# Substitutions in an antibody Fv against an antirepressor domain protein

The target is an antirepressor protein C-terminal domain-containing protein from Morganellaceae.

Target sequence: MKPKALFSCLQGHDWIYRRIGGKSWVGYHDKIKQDLIEHKVTVVARNDGSKKLTEQVRITPKGLSKLSILVMQHAK

Starting Fv, numbered sequentially along its heavy (H:) and light (L:) chains: VH: EVQLQQSGAELVRAGSSVKMSCKASGYTFTDYTMNWVKQRPGQGLEWIGYIRPSLGIIKYNEKFKGKTTLTVDKSSSTAYMQLRSLTSEDSAVYFCARPLTSSDPQTFGYWGQGTTLTVSS VL: DIQMTQTTSSLSASLGDRVTISCRASQDISNNLNWYQQKPDGTVKLLIYYASSLQSGVPSRFSGSGSGTDYSLTISNLEQEDIATYFCQQTYDSQRTFGGGTKLEIK

Computed backbone of the complex, before any changes:
Amino acid sequence: MKPKALFSCLQGHDWIYRRIGGKSWVGYHDKIKQDLIEHKVTVVARNDGSKKLTEQVRITPKGLSKLSILVMQHAK
Amino acid sequence: EVQLQQSGAELVRAGSSVKMSCKASGYTFTDYTMNWVKQRPGQGLEWIGYIRPSLGIIKYNEKFKGKTTLTVDKSSSTAYMQLRSLTSEDSAVYFCARPLTSSDPQTFGYWGQGTTLTVSS
Amino acid sequence: DIQMTQTTSSLSASLGDRVTISCRASQDISNNLNWYQQKPDGTVKLLIYYASSLQSGVPSRFSGSGSGTDYSLTISNLEQEDIATYFCQQTYDSQRTFGGGTKLEIK
């Protein structure tokens, strides 16, 4: 599954969202608690020499297995 | 301007089914979830579920699974909710609601006027 | 699941008063809370999102505050048009749980 299709699928199944005015994906608390989604902090260097902390949502191995089942059920 | 126009009041017998509509205008229908909310007098608001028209994905509040069917007609930008096996507990006002933004389906920025359902025995 | 409690079901106040409506979550929701207003004619609108962010077009006399489990909607200088029922809603998990509402009336 391509990364773009994965995030569209996660959003479509109500696992992730973006806050109003925000650009980063956020996992819903119940999906994090179920170990389906996790957050990783990444440090990115900017052109002016400053550092930016970015938070990225990632699917867990358990989440990928469950999502695969959901995708198969929806496609039928 | 975003508008959600709901179908008129319904008076129906217990045990029957009803299907109500929410016609959307003023935005790209397939870009947002369409949500449904129940309001009984004295019991506040309960989220029933949503349909994501672009992908055809439906999510129900577990309490309303089996009671409710959500569908859309993309060509008319209309969402539908069917309630089955009606009882007096289904007597309520039902709202459709659209999120304020396409990426946060929980913050309801736009609401229909509500459809009143009265279930008689 | 997360429960949202508005223990005050109705409240009376005078024009010009400062009114505070409370909402409590059954667990920490980290400011993931909205406030809605329902007018007597049944129309509903979003007032506040993410605990304290004021929605466009909402008068500045409305404000939201709180953290953790305890949140408040404050209306300063109460006006006749503020007669309504006010609902909180958590957005921390995917269940979209609302409070039971607080009906505000003018004395």

All structures and binding effects described here are computed rather than measured, and would need confirming by experiment.

## 1. H:Ser103 to Thr

H:Ser103, in CDR-H3, rests against target Arg18, and their backbones share a hydrogen bond. With Thr here, the binder is expected to bind just as tightly. Both contacts persist, probably because a backbone bond is indifferent to an added methyl group. Only improvements are carried forward, so the starting design remains the baseline.

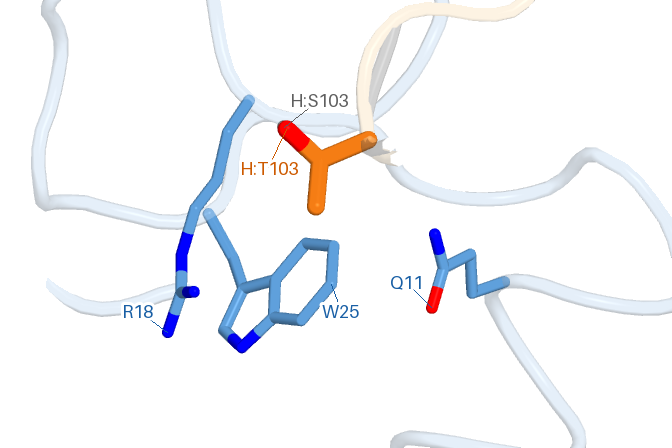
H:Ser103 to Thr beside target Gln11, Arg18 and Trp25, with the old side chain gray, the new one orange and target residues blue. Here and below, any dashes link polar atoms that lie close in one sampled model; a bond that most other predictions lack is treated as absent in the text.

## 2. H:Ser103 to Trp

The same serine, paired with target Arg18, now becomes a bulky aromatic residue. This variant is predicted to bind more loosely than the baseline. Tryptophan keeps the Arg18 contacts and also meets target Trp25, so the contacts do not explain the loss; its size may strain the loop.

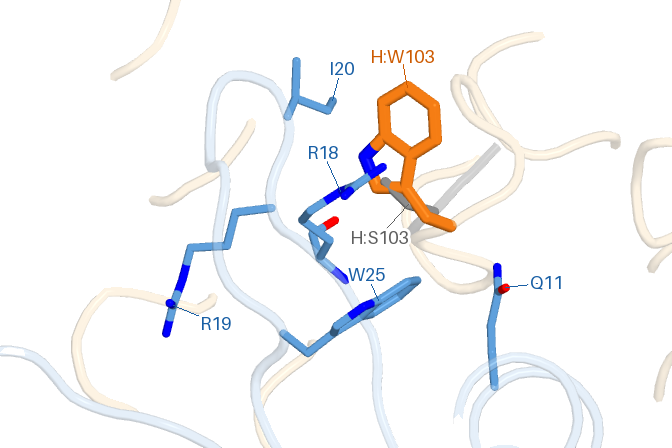
H:Ser103 to Trp among target Gln11, Arg18, Arg19, Ile20 and Trp25.

## 3. L:Tyr49 to Ser

The framework residue L:Tyr49 lies against target Ile20. If Ser is introduced, the predicted verdict is impaired binding. Serine only grazes Ile20, H:Thr101 also loses its contact there, and a hydrogen bond from L:Tyr92 to target His29 disappears. The ring probably supplies hydrophobic cover that a small polar group cannot.

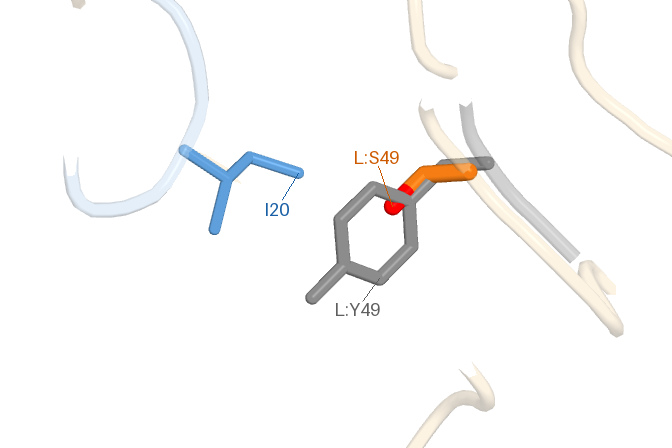
L:Tyr49 to Ser beside target Ile20.

## 4. H:Thr101 to Phe

H:Thr101 contacts target Ile20 from CDR-H3. If Phe is tested here, it is expected to come out behind the baseline. The variant cannot be placed reliably on the target, so crowding by the large ring is only a conjecture.

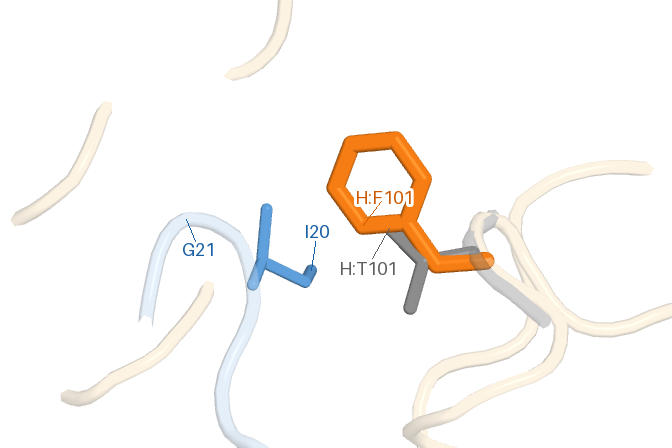
H:Thr101 to Phe near target Ile20 and Gly21.

## 5. L:Tyr50 to Ser

L:Tyr50, in CDR-L2, leans on target Arg19. Applied to this binder, substitution with Ser is predicted to be neutral for binding. Serine makes no consistent target contact, while H:Pro105 settles against target Tyr28. Either the ring contributes little or the new contact offsets its removal.

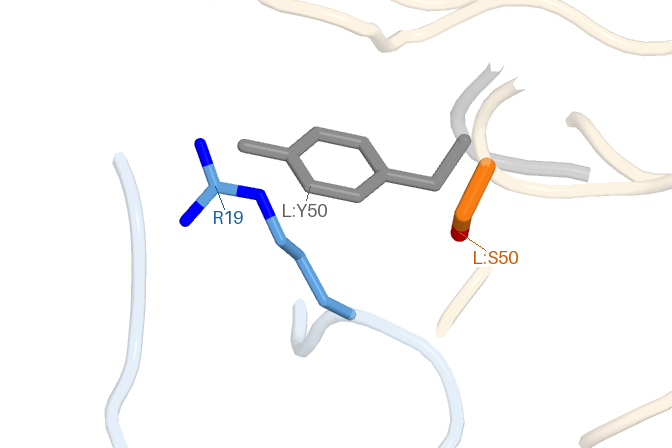
L:Tyr50 to Ser near target Arg19.

## 6. H:Ile57 to His

H:Ile57, in CDR-H2, touches target Gly12, His13 and His74. With His in its place, the binder is expected to hold the target equally well. Of these contacts only His74 remains, and the backbone of H:Leu55 loses its hydrogen bond to that residue. This part of the interface appears to tolerate sparser packing.

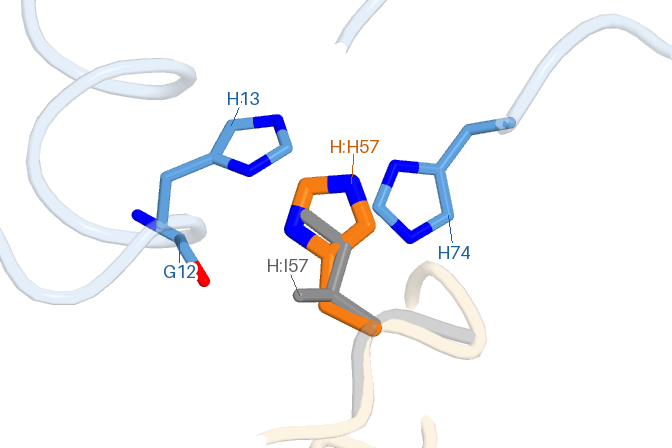
H:Ile57 to His with target Gly12, His13 and His74.

## 7. H:Pro105 to Ile

H:Pro105, in CDR-H3, only brushes target Asp14, Tyr17 and Tyr28. The Ile variant is modelled as a looser binder than the baseline. Isoleucine stays in faint contact with Asp14 and Tyr28, and L:Asn32 loses its hydrogen bond to target Arg19. Proline restricts the backbone, so its value may lie in shaping the loop.

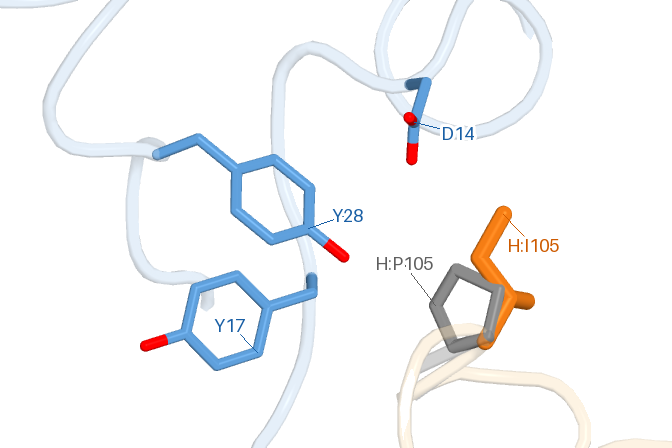
H:Pro105 to Ile near target Asp14, Tyr17 and Tyr28.

## 8. L:Ser94 to Asp

L:Ser94, in CDR-L3, sits against target Tyr28 and hydrogen-bonds to target Asp30 through both backbone and side chain. If Asp is introduced, the computed verdict is weaker binding. Those contacts vanish, as does the bond from L:Asn32 to target Arg19. The carboxylate forms a salt bridge with target Lys31 but lies near target Asp14 and Asp30, so repulsion and lost bonds probably outweigh the gain.

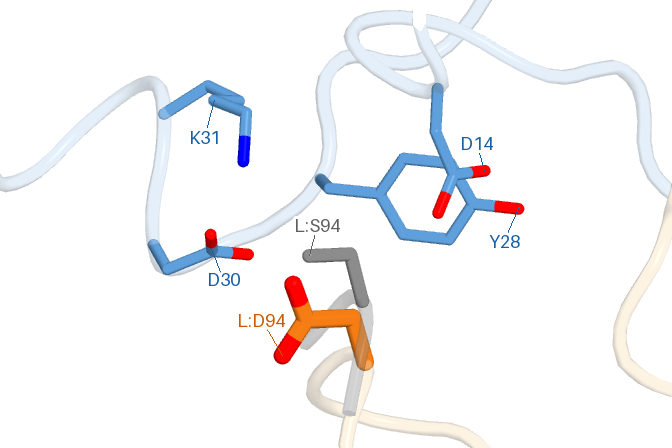
L:Ser94 to Asp among target Asp14, Tyr28, Asp30 and Lys31.

## 9. H:Ser102 to Thr

H:Ser102, in CDR-H3, hydrogen-bonds through its backbone to target Gln11. If Thr is tested, it is predicted to finish level with the baseline. The bond survives and the methyl group finds no partner, which plausibly explains the tie.

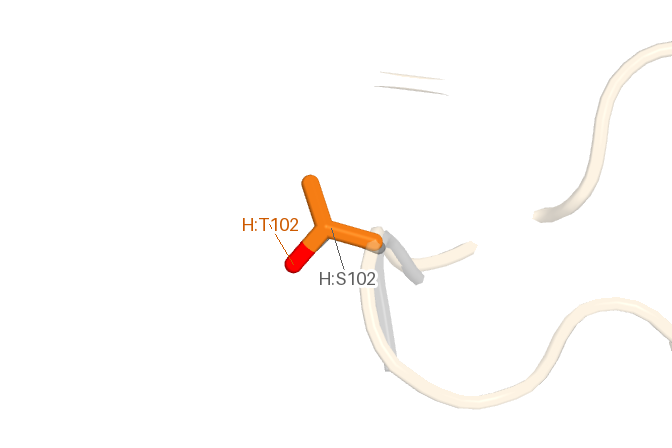
H:Ser102 to Thr, with no target residue near enough to be drawn.

## 10. H:Thr101 to Val

This round exchanges the hydroxyl of H:Thr101, a residue touching target Ile20, for a methyl group. The substitution is predicted to be neutral for binding the target. Valine retains the contact, and H:Ser103 gains a hydrogen bond to the backbone of target Arg18. Taken with the Phe result, this suggests that compact shape matters more here than polarity.

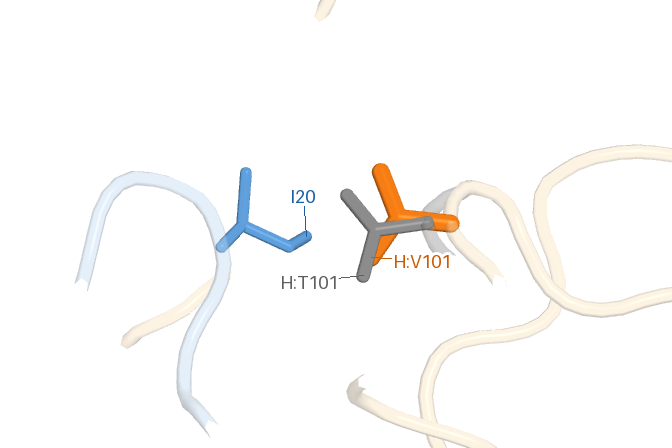
H:Thr101 to Val beside target Ile20.

## 11. H:Pro105 to Arg

H:Pro105, in light contact with target Asp14, Tyr17 and Tyr28, becomes long and positively charged. With Arg here, the binder is expected to bind less tightly.

Arginine reaches target Gln11 and Gly12 and bonds to the Gln11 backbone. Elsewhere, H:Asp104 meets target Ile20, H:Gln106 meets target Tyr17, and L:Asp93 bonds to the backbone of target Asp30. However, H:Thr101 and H:Thr107 leave Ile20, and H:Ile57 leaves target His74. As with Ile, removing proline may alter the loop, at a cost the new contacts do not repay.

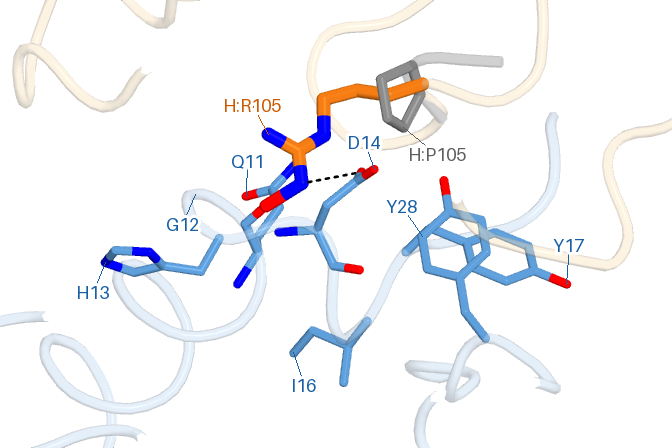
H:Pro105 to Arg amid target residues including Gln11, Gly12, Asp14, Tyr17 and Tyr28.

## 12. L:Asn32 to Glu

L:Asn32, in CDR-L1, hydrogen-bonds to target Arg19. If Glu is introduced, no change in binding is predicted. Glutamate forms a salt bridge with Arg19, hydrogen-bonds to target Tyr17 and lies against both. The cost of stripping water from the charge may cancel these gains.

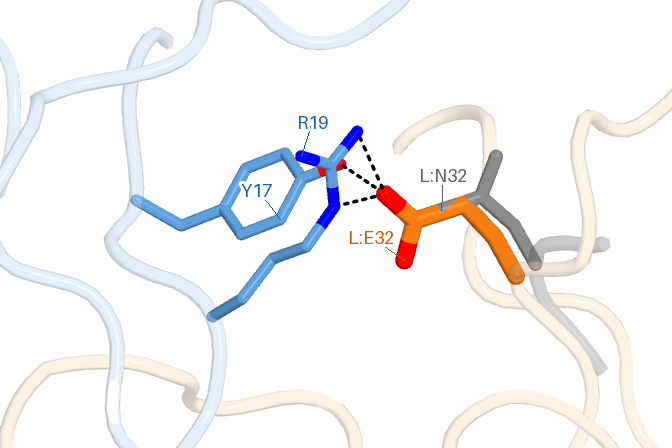
L:Asn32 to Glu with target Tyr17 and Arg19.

## 13. L:Ser94 to Phe

L:Ser94, which adjoins target Tyr28 and bonds to target Asp30, now becomes large and nonpolar. If Phe is introduced, the expected verdict is impaired binding. No dependable bound arrangement emerges, leaving its contacts unknown. Both Asp and Phe enlarge the side chain and remove its hydroxyl, and either change could matter.

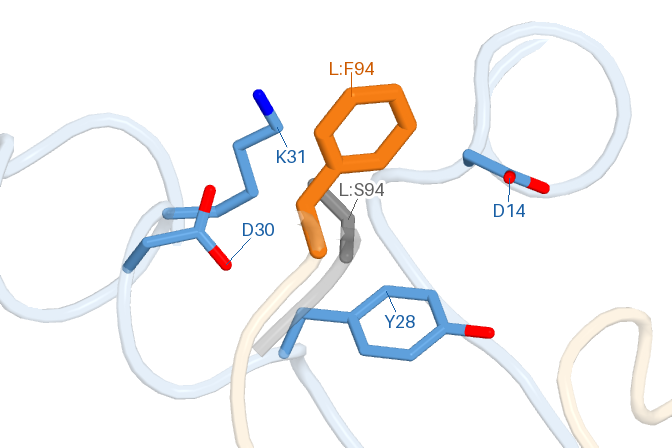
L:Ser94 to Phe near target Asp14, Tyr28, Asp30 and Lys31.

## 14. L:Tyr50 to Leu

L:Tyr50, resting on target Arg19, gives way to an aliphatic residue. If Leu is tested, it is expected to come out level with the baseline. Leucine merely skims target Arg19 and Ile20. Together with the Ser result, this suggests that the ring is dispensable.

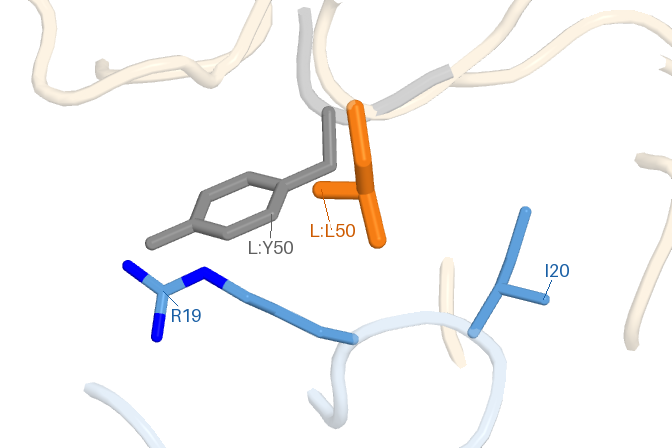
L:Tyr50 to Leu near target Arg19 and Ile20.

## 15. L:Tyr92 to Phe

L:Tyr92, in CDR-L3, engages target His29 through packing, a bond between backbones and a side-chain hydrogen bond. Substitution with Phe is predicted to be neutral for binding. Only the side-chain bond is lost, implying that the hydroxyl adds little.

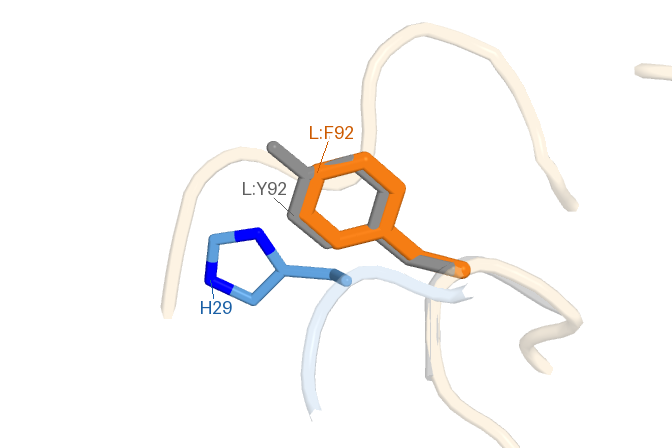
L:Tyr92 to Phe beside target His29.

## 16. H:Arg52 to Tyr

H:Arg52, in CDR-H2, lies across target Gln11 and Gly12 and hydrogen-bonds to the Gln11 backbone. With Tyr here, the binder is expected to bind more tightly, and this variant becomes the baseline.

Tyrosine keeps only the Gly12 contact, and the bonds from H:Leu55 to target His74 and from L:Asn32 to target Arg19 are lost. The contacts therefore do not explain the gain. Possibly a flat ring suits the helix surface left open by glycine, and is cheaper to bury than a flexible, charged arginine.

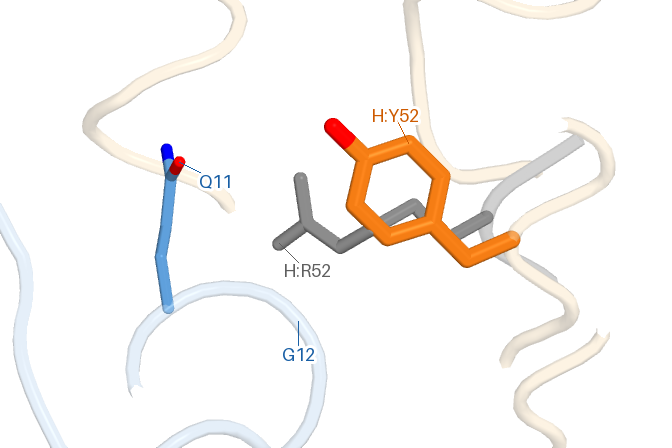
H:Arg52 to Tyr beside target Gln11 and Gly12.

## 17. L:Asp93 to Tyr

In the baseline carrying H:Tyr52, L:Asp93 of CDR-L3 touches target Asp30. Replacing it with Tyr is predicted to give a tighter binder, and the substitution is kept. Tyrosine covers target His29 as well as Asp30, while H:Lys59 loses its packing against target Asp14 but keeps their salt bridge. The gain may reflect broader packing, removal of a negative charge beside Asp30, or both.

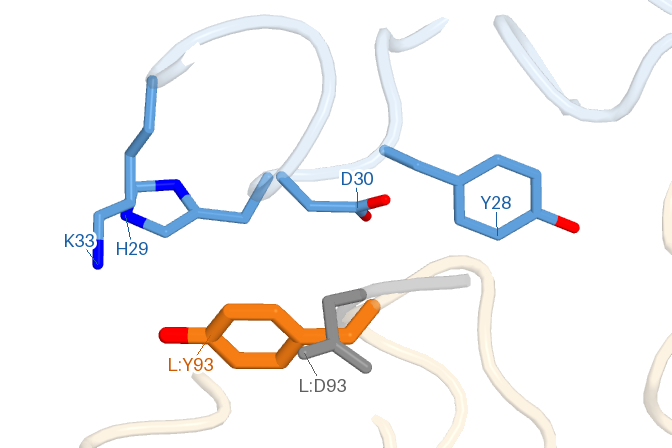
L:Asp93 to Tyr among target Tyr28, His29, Asp30 and Lys33.

## The resulting design

The best design combines H:Arg52 to Tyr with L:Asp93 to Tyr. It is predicted to bind far better than the starting Fv, with moderate confidence in the modelled interface. In this complex, H:Tyr52 also hydrogen-bonds to target Gln11.

Final sequence: VH: EVQLQQSGAELVRAGSSVKMSCKASGYTFTDYTMNWVKQRPGQGLEWIGYIYPSLGIIKYNEKFKGKTTLTVDKSSSTAYMQLRSLTSEDSAVYFCARPLTSSDPQTFGYWGQGTTLTVSS VL: DIQMTQTTSSLSASLGDRVTISCRASQDISNNLNWYQQKPDGTVKLLIYYASSLQSGVPSRFSGSGSGTDYSLTISNLEQEDIATYFCQQTYYSQRTFGGGTKLEIK

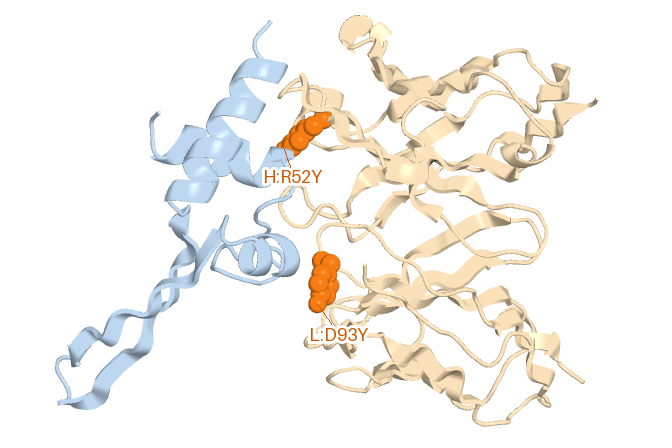
The whole final complex, with the target pale blue, the binder pale orange, and the substituted H:Tyr52 and L:Tyr93 as orange spheres.

## What the target wants from a binder

The predictions favor tyrosine over the original charged residues at H:52, against target Gly12, and at L:93, against target His29 and Asp30. Around target Ile20, they favor keeping the ring of L:Tyr49 and a compact Thr or Val at H:101, alongside H:Leu100 and H:Thr107, which are untested. They also prefer the small, hydrogen-bonding L:Ser94 beside target Asp30, and H:Pro105 despite its minimal contact.

Backbone bonds from H:102, H:103 and L:92 to target Gln11, Arg18 and His29, respectively, survive conservative substitutions, and H:57, L:32 and L:50 tolerate the replacements tried. H:Tyr50, H:Lys59 and L:Arg96 engage target Asp14, although no round probes their importance.

The predictions argue against large rings at H:101, H:103 and L:94, a negative charge at L:94, shrinking L:Tyr49 and replacing H:Pro105. An added contact or salt bridge does not by itself signal tighter predicted binding.